# Changes to a minibinder against a DinB family protein

The target was a DinB family protein from Armatimonadota. Its site combined a helical surface, partly hydrophobic and partly charged, with a neighboring loop.

Target sequence: MTDAEWDELLKELDAHRQHIEAWEPDAPKPDAARCVQSRHRTLAHLRACQETWLAACLAFAERPGASLKLLHPWRLFDQQSYALGSWDEHRRAFLTDRQRLLELLRTCDRTIGGKVNGNSYTIESLIAGRVAAHERHHLFDPR

Starting 65-residue minibinder: MVAFINPATPREFRREARAAARAGAGVIILTLPDPRAIRRHRRAIRRFLRRHPQVRIVLGLEERD

The predicted pose of the binder on its target:
């Protein structure tokens, strides 16, 4: 994509950050403090997705052409027991990692990349598909 | 900063993850040989994350032929 298209993609990621910063949970939680509500579960899922793809981008930036075998974000969700995490915990983690991601993306060579679970990516294609488009779907598409 | 660690045991994980955190790693890519190793390390990983809330761990598996 062009530099202008890339800049617009980064603006979109920042807009998603602002949306999540202002995001409020669904109706009050049941007695069990668990991640059972639709928005709460979605936020925890998006946190896990960003953790995965931030790690991949950092790995590609540090070791261009790296071939990574990473757990799928839902497996990361299960292994870290995100269903038991609080709304504020997930939101803070997402916002912190979004800041880290944007700092990287503003300075990185977006044409470098590598493989994740046998699929080839550049940083550009990974961010457009696995981050921006995926978040757009979860945050704004009707259910 | 990202750290790459490949510990053989939960004891080695604790040592290497703490060293990475002291060195300023915000993300640790933890590569283990197979899914059984992930299960063996699960409690050590959870304990570490509770104590280092700003560090993220992303699990991977070793590549094979």
């Amino acid at each position: 994509m062009t530099d202008a298209e890339w800049d617009e993609l980064l603006k979109e990621l920042d807009a998603h950050r602002q949306h999540i910063e202002a995001w409020e949970p669904d109706a009050p939680k049941p007695d069990a403090a668990r991640c059972v509500q639709s928005r709460h579960r979605t936020l925890a899922h998006l946190r896990a997705c960003q953790e995965t793809w931030l790690a991949a981008c950092l790995a590609f930036a540090e070791r261009p052409g790296a071939s990574l075998k990473l757990l799928h974000p839902w497996r990361l969700f299960d292994q870290q027991s995100y269903a038991l995490g609080s709304w504020d915990e997930h939101r803070r983690a997402f916002l912190t990692d979004r800041q880290r991601l944007l700092e990287l993306l503003r300075t990185c060579d977006r044409t470098i990349g590598g493989k994740v679970n046998g699929n080839s990516y550049t940083i550009e294609s990974l961010i457009a598909g696995r981050v921006a488009a995926h978040e757009r779907h979860h945050l704004f598409d009707p259910r | 900063m990202v750290a790459f660690i490949n510990p053989a045991t939960p004891r080695e994980f604790r040592r290497e993850a703490r060293a990475a955190a002291r060195a300023g790693a915000g993300v640790i890519i933890l590569t283990l040989p197979d899914p059984r190793a992930i299960r063996r390390h699960r409690r050590a990983i959870r304990r570490f994350l509770r104590r280092h809330p700003q560090v993220r761990i992303v699990l991977g598996l070793e590549e094979r032929d």

All structures and binding outcomes here were computational predictions, and none was measured experimentally.

At the start, the binder's third strand ran along the target loop, with binder L59 and L61 hydrogen bonded backbone to backbone with target L71 and K69. Binder V2, F4, V27, I29 and V58 covered the patch around target A55, L58 and A59. Each mutant was made from the running best, initially this design.

## R56K/L59K

Per the model, binding after R56K/L59K moved downward. On strand 3, binder R56 had formed salt bridges with target E51 and D97, while binder L59 lay against target L71 and Q79. The mutant could not be placed reliably. Lysine offers fewer hydrogen bonds than arginine and brings charge where leucine had none, so either change could have been responsible.

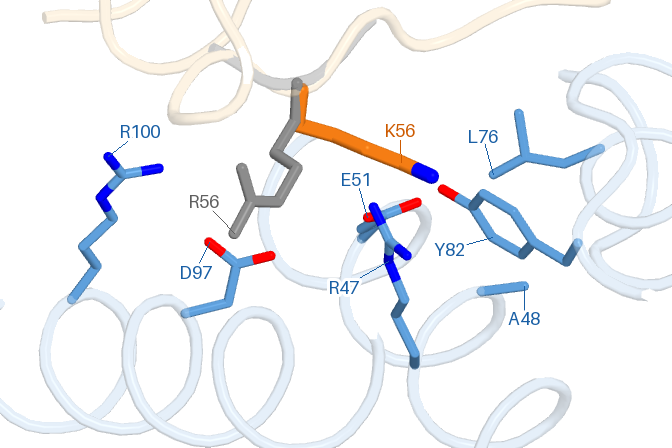
R56K laid onto the earlier pose, with the old side chain gray, the new one orange and target residues, including E51 and D97, blue. Here and below, any dashes link polar atoms that lie close in one sampled model; the text goes by what most predictions agree on, which may be fewer bonds.

## V2R/I38F

Under V2R/I38F, predicted affinity fell. Binder V2 on strand 1 had touched target L58, and binder I38 on helix 2 had touched target L71. No dependable complex emerged. A charge beside one leucine or a bulky ring beside the other may have spoiled the hydrophobic fit.

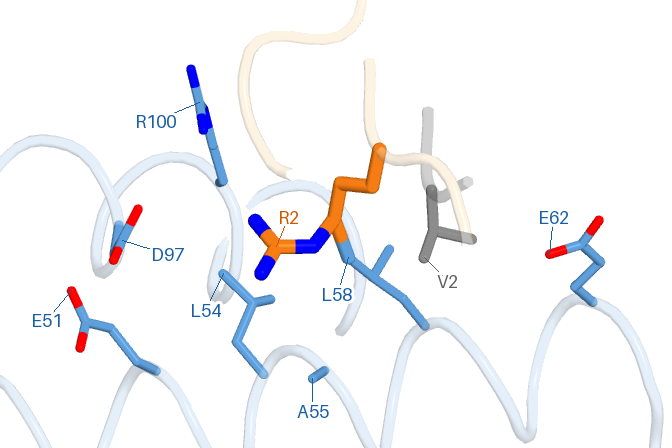
V2R with target residues including L54, A55, L58 and E62.

## I29L

With I29L in place, the target was predicted to be engaged worse than by the running best. Binder I29 on strand 2 had rested on target A55, and the mutant's position was uncertain. Since the two side chains are isomers, shape probably mattered: isoleucine branches near the backbone, which suits a strand.

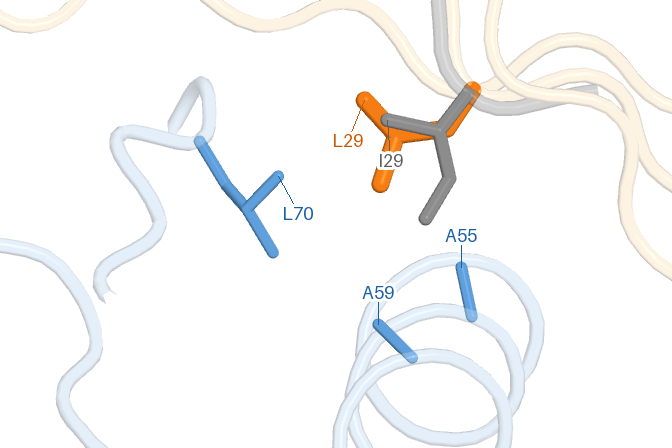
I29L with target A55, A59 and L70.

## R56Y

In silico, R56Y lowered affinity for the target, and no clear binding mode remained. Binder R56 had paired with target E51 and D97 despite the nearby positive charges of target R47 and R100. Tyrosine cannot make those salt bridges, which suggested that they outweighed any repulsion.

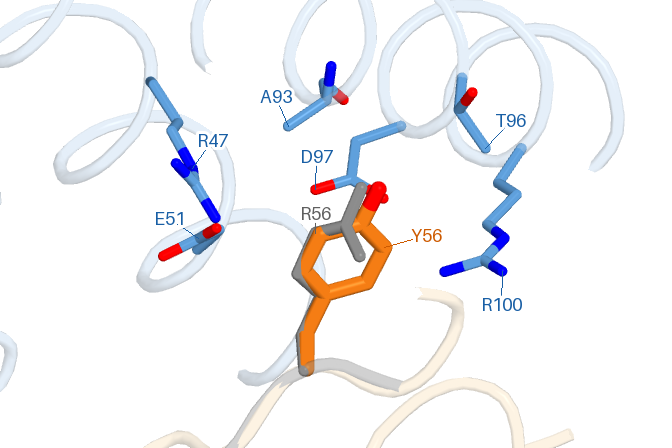
R56Y laid onto the earlier pose, with target residues including R47, E51, D97 and R100.

## R46E/R56F

Put simply, R46E/R56F made the modeled binder stick less tightly. Binder R46 on helix 2 had hydrogen bonded to target S81, and the mutant had no trustworthy placement. Phenylalanine again removed the charge facing target E51 and D97, though its effect could not be separated from the charge reversal on the helix.

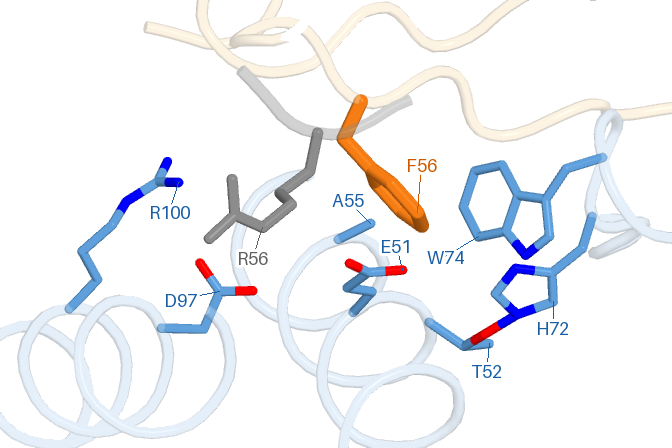
R56F with target residues including E51, D97 and R100.

## L61I

The L61I mutant's predicted grip was looser than before. Binder L61 on strand 3 had bonded to target K69 through the backbone, which isoleucine could in principle also do. With the new complex unresolved, the contacts did not explain the loss.

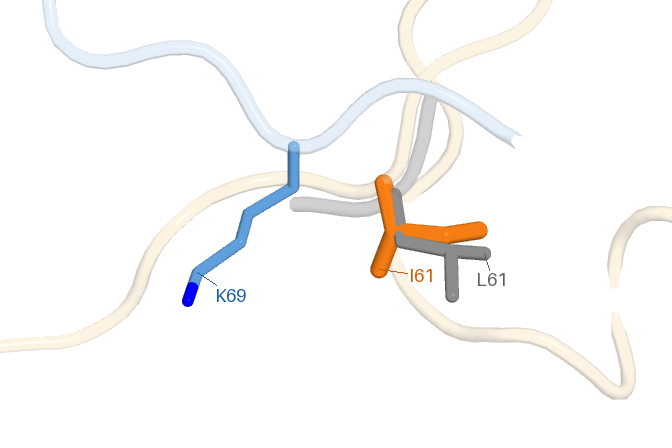
L61I with target K69.

## H41Y

Per the model, binding after H41Y moved sharply upward. Neither histidine nor tyrosine at this helix 2 position held a steady contact with the target. Elsewhere, binder F4, V27 and P35 gained packing against target L68, L54 and L71, respectively. Binder F4 lost target A59, binder L59 lost target Q79, and binder E63 lost its hydrogen bond to target S67.

The benefit appeared indirect, perhaps from tyrosine settling the binder's own fold. H41Y was carried forward.

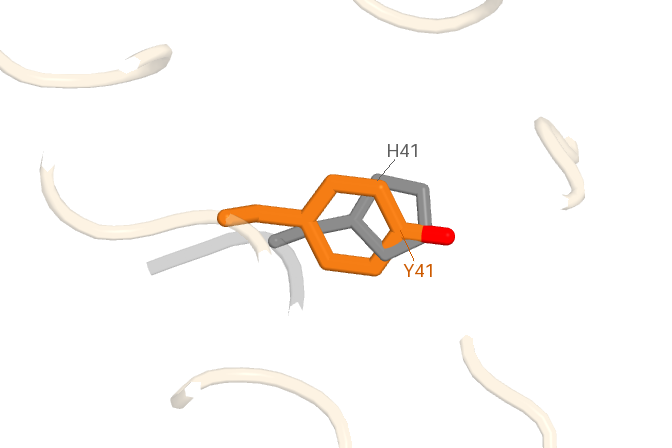
H41Y, with no target residue close enough to be drawn.

## L59V/G60W

Under L59V/G60W, computed affinity dropped steeply. On strand 3, binder L59 had contacted target L71 and L76, while binder G60 only grazed target K69 and L70. The mutant found no convincing position. Tryptophan may have crowded the pairing between strand and loop, or valine may have been too short to replace leucine.

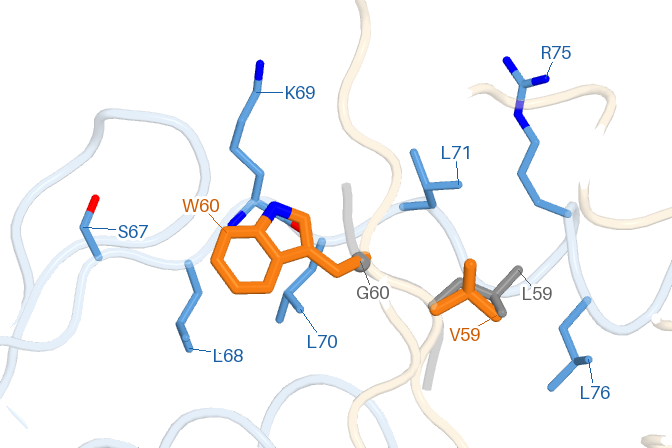
L59V/G60W laid onto the earlier pose, with target residues including K69, L70, L71 and L76.

## E62P

With E62P in place, the modeled target was engaged about as well as by the running best. Binder E62, in a loop, had only brushed target K69, and proline made no lasting contact. Binder F4 traded target L68 for A59, binder E63 regained target S67, and binder P35 lost target L71. These shifts may have balanced out, and the change was not kept.

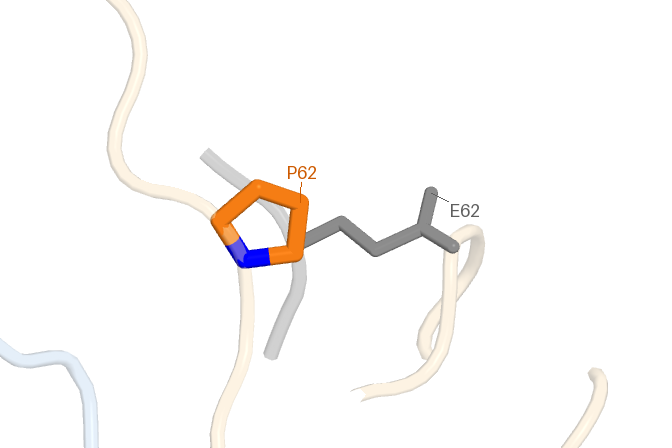
E62P, with no target residue near enough to be shown.

## A8L/P35E

In silico, A8L/P35E raised affinity. On helix 2, binder P35 had leaned on target L71, whereas the new glutamate formed a salt bridge with target R75. Binder loop position 8 had no steady target contact before or after. Binder R42 and the G26 backbone gained hydrogen bonds to target Q79 and R100, respectively. Binder F4 moved from target L68 to A59, and binder V2 lost a backbone hydrogen bond to target E62.

The new charge pair was a plausible contributor, but neither change was tested alone. Both were carried forward.

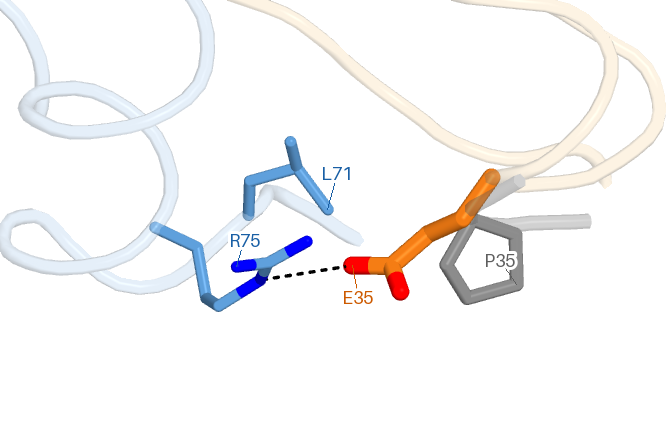
P35E with target L71 and R75.

## R42H/E63Q

R42H/E63Q made the binder stick far less tightly in the prediction. Binder R42 on helix 2 had hydrogen bonded to target Q79, but the shorter histidine only skimmed target L76 and F77. In the binder loop, Q63 gained a hydrogen bond to target S67. Binder I45 and L49 picked up target L76 and F77, while binder I38 and L59 lost target Q79 and the binder I57 backbone lost target Q80. The new contacts apparently did not repay those losses.

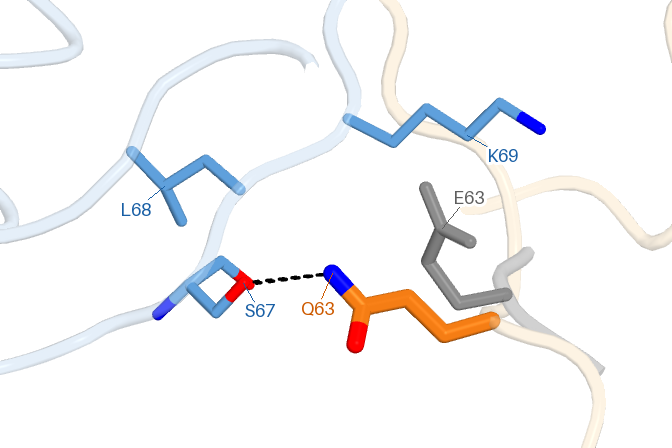
E63Q with target S67, L68 and K69.

## L49V/R56K

The L49V/R56K mutant's computed grip was much looser, and its placement was unreliable. Binder L49 on helix 2 had scarcely reached target Q80. Binder R56, besides its salt bridges, had hydrogen bonded to the target A93 backbone. Lysine kept the charge but probably could not reproduce this network, although valine, a weaker helix former, may also have hurt.

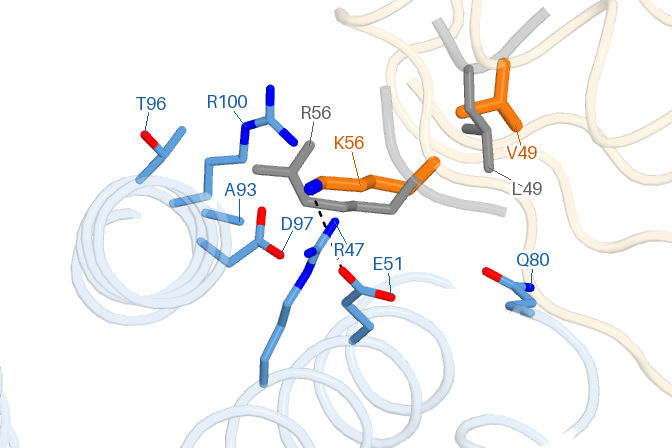
L49V/R56K with target residues including E51, Q80, A93 and D97.

## E62D

Per the model, binding after E62D moved far downward, with no well-defined complex. Binder E62 had made only glancing contact with target K69, and proline had been tolerated there in an earlier background. The contacts did not explain why shortening this loop side chain cost so much.

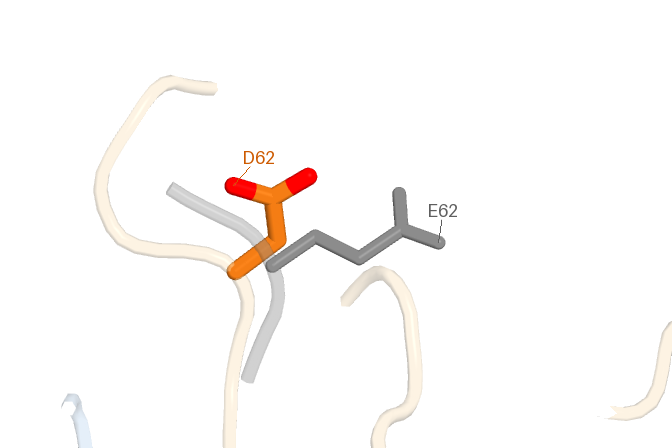
E62D laid onto the earlier pose, with no target residue close enough to be drawn.

## P10I/I57V

Under P10I/I57V, predicted affinity moved upward. Binder position 10 on helix 1 had no steady target contact in either form, and V57 on strand 3 kept the backbone hydrogen bond to target Q80. Binder F4 gained target E62, and binder I38 shifted from target Q79 to L71. Binder R42 exchanged a hydrogen bond to target Q79 for packing against it, and binder L59 lost target L76.

An adjustment within the binder seemed likely, though neither change could be credited alone. Both were carried forward.

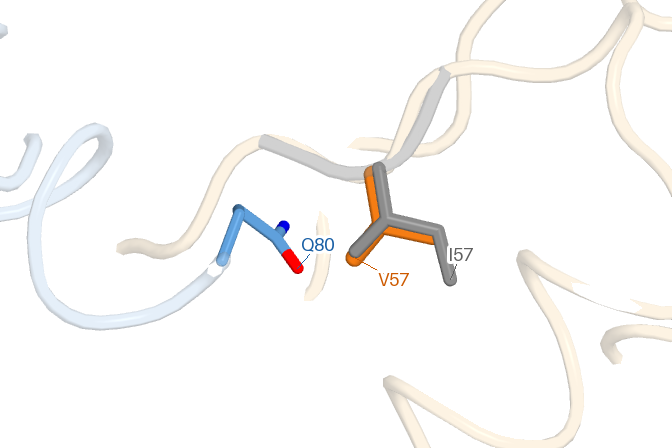
I57V with target Q80.

## I45W/L59N

With I45W/L59N in place, the target was predicted to be engaged far worse than by the running best. Binder I45 on helix 2 had sat at the fringe of target Q79 and Q80, and binder L59 had nestled against target L71 and Q79. No credible arrangement emerged. Polar asparagine may have weakened that packing, or tryptophan may have been too large.

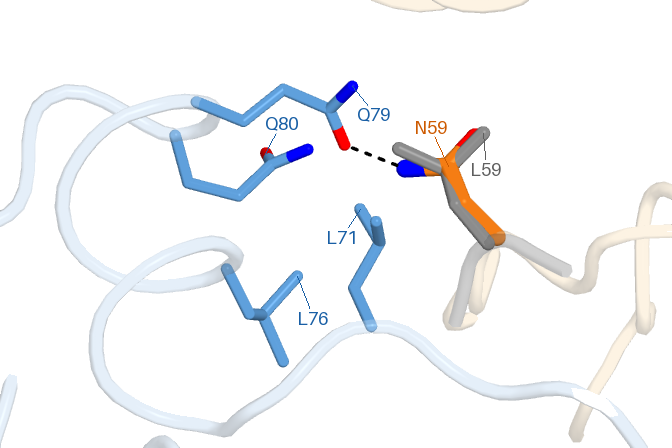
L59N with target L71, L76, Q79 and Q80.

## G26Y/L61Q

In silico, G26Y/L61Q left affinity about the same. At binder loop position 26, a backbone hydrogen bond to target R100 gave way to tyrosine packing against target L58 and R100. Binder Q61 kept the backbone bond to target K69 but lost leucine's packing there, and binder R56 lost its bond to target A93. Gains may have offset losses, and neither change was kept.

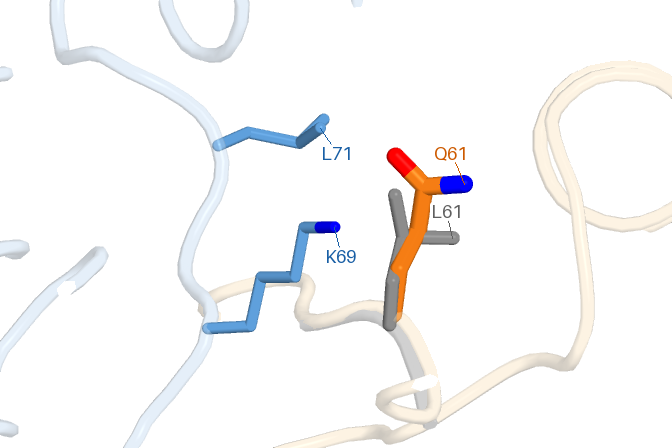
L61Q with target K69 and L71.

## E35K/R42N

Put simply, E35K/R42N left the modeled binder sticking much as before. On helix 2, binder K35 lost the salt bridge to target R75. Binder N42 hydrogen bonded to target Q79 but lacked arginine's bond to target S81. The salt bridge therefore looked dispensable, at least in this pairing, and asparagine seemed an adequate polar partner for target Q79. The running best stayed unchanged.

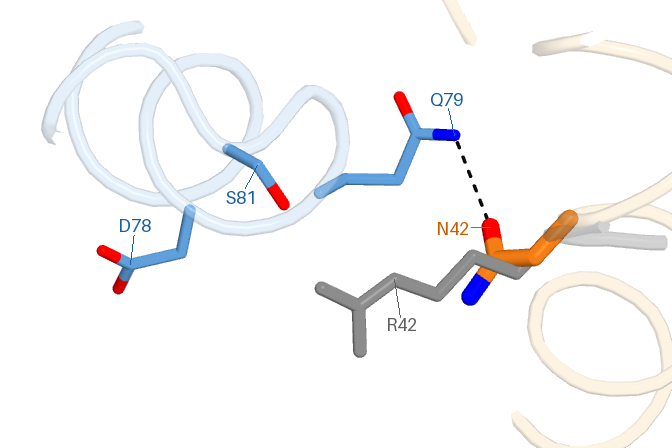
R42N with target D78, Q79 and S81.

## R56H/V57F

The R56H/V57F mutant's predicted grip was far looser, and its position could not be established. Histidine, shorter and mostly neutral, was unlikely to span target E51 and D97 as binder R56 had. Next door on strand 3, phenylalanine may also have disturbed the backbone bond to target Q80.

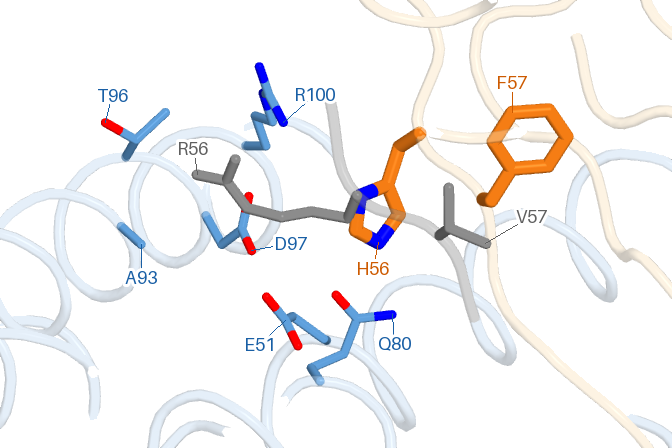
R56H/V57F with target residues including E51, Q80 and D97.

## G26R/L61Y

Per the model, binding after G26R/L61Y moved steeply downward, leaving the binding mode in doubt. Binder G26 had bonded to target R100, so arginine there may have met repulsion. Tyrosine at binder position 61 may also have upset the pairing with target K69. The two effects could not be separated.

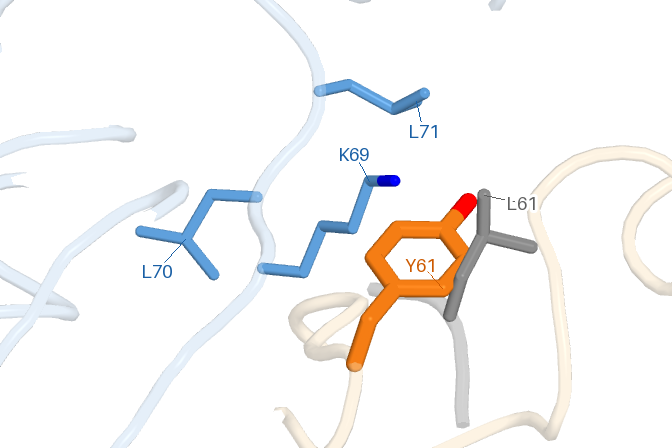
L61Y with target K69, L70 and L71.

## The design with A8L/P10I/P35E/H41Y/I57V

The overall best carried A8L/P10I/P35E/H41Y/I57V. It was predicted to bind far better than the start, and its interface was modeled with confidence.

Final sequence: MVAFINPLTIREFRREARAAARAGAGVIILTLPDERAIRRYRRAIRRFLRRHPQVRVVLGLEERD

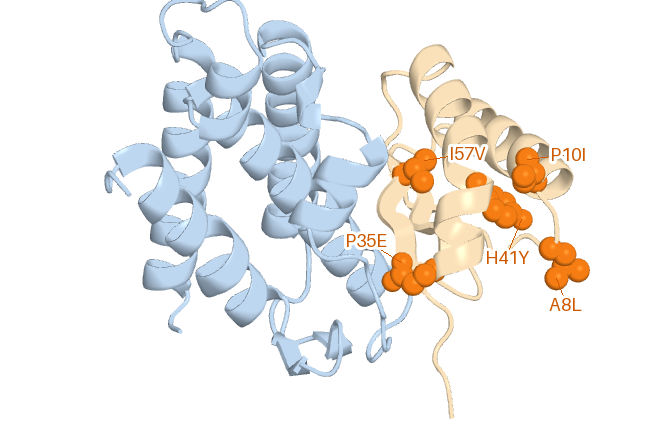
The whole final complex, with the target pale blue, the binder pale orange and side chains that differ from the start as orange spheres.

The predictions favored a binder anchored by strand 3, with the backbones of binder V57, L59 and L61 bonded to target Q80, L71 and K69. They favored arginine at binder position 56 to meet target E51 and D97, and leucine at 59 against target L71 and Q79, although that leucine was only replaced alongside other changes. Hydrophobic binder V2, F4, V27, I29 and V58 covered the patch around target A55, L58 and A59, with isoleucine preferred over leucine at 29.

On binder helix 2, the predictions favored tyrosine at 41 despite its lack of steady target contact, and apparently a side chain at 42 able to hydrogen bond with target Q79. The salt bridge from binder E35 seemed optional. The predictions argued against replacing binder R56 or L59, against adding aromatic bulk along strand 3, and against assuming that conservative changes are safe, since I29L, L61I and E62D each lowered predicted binding on its own.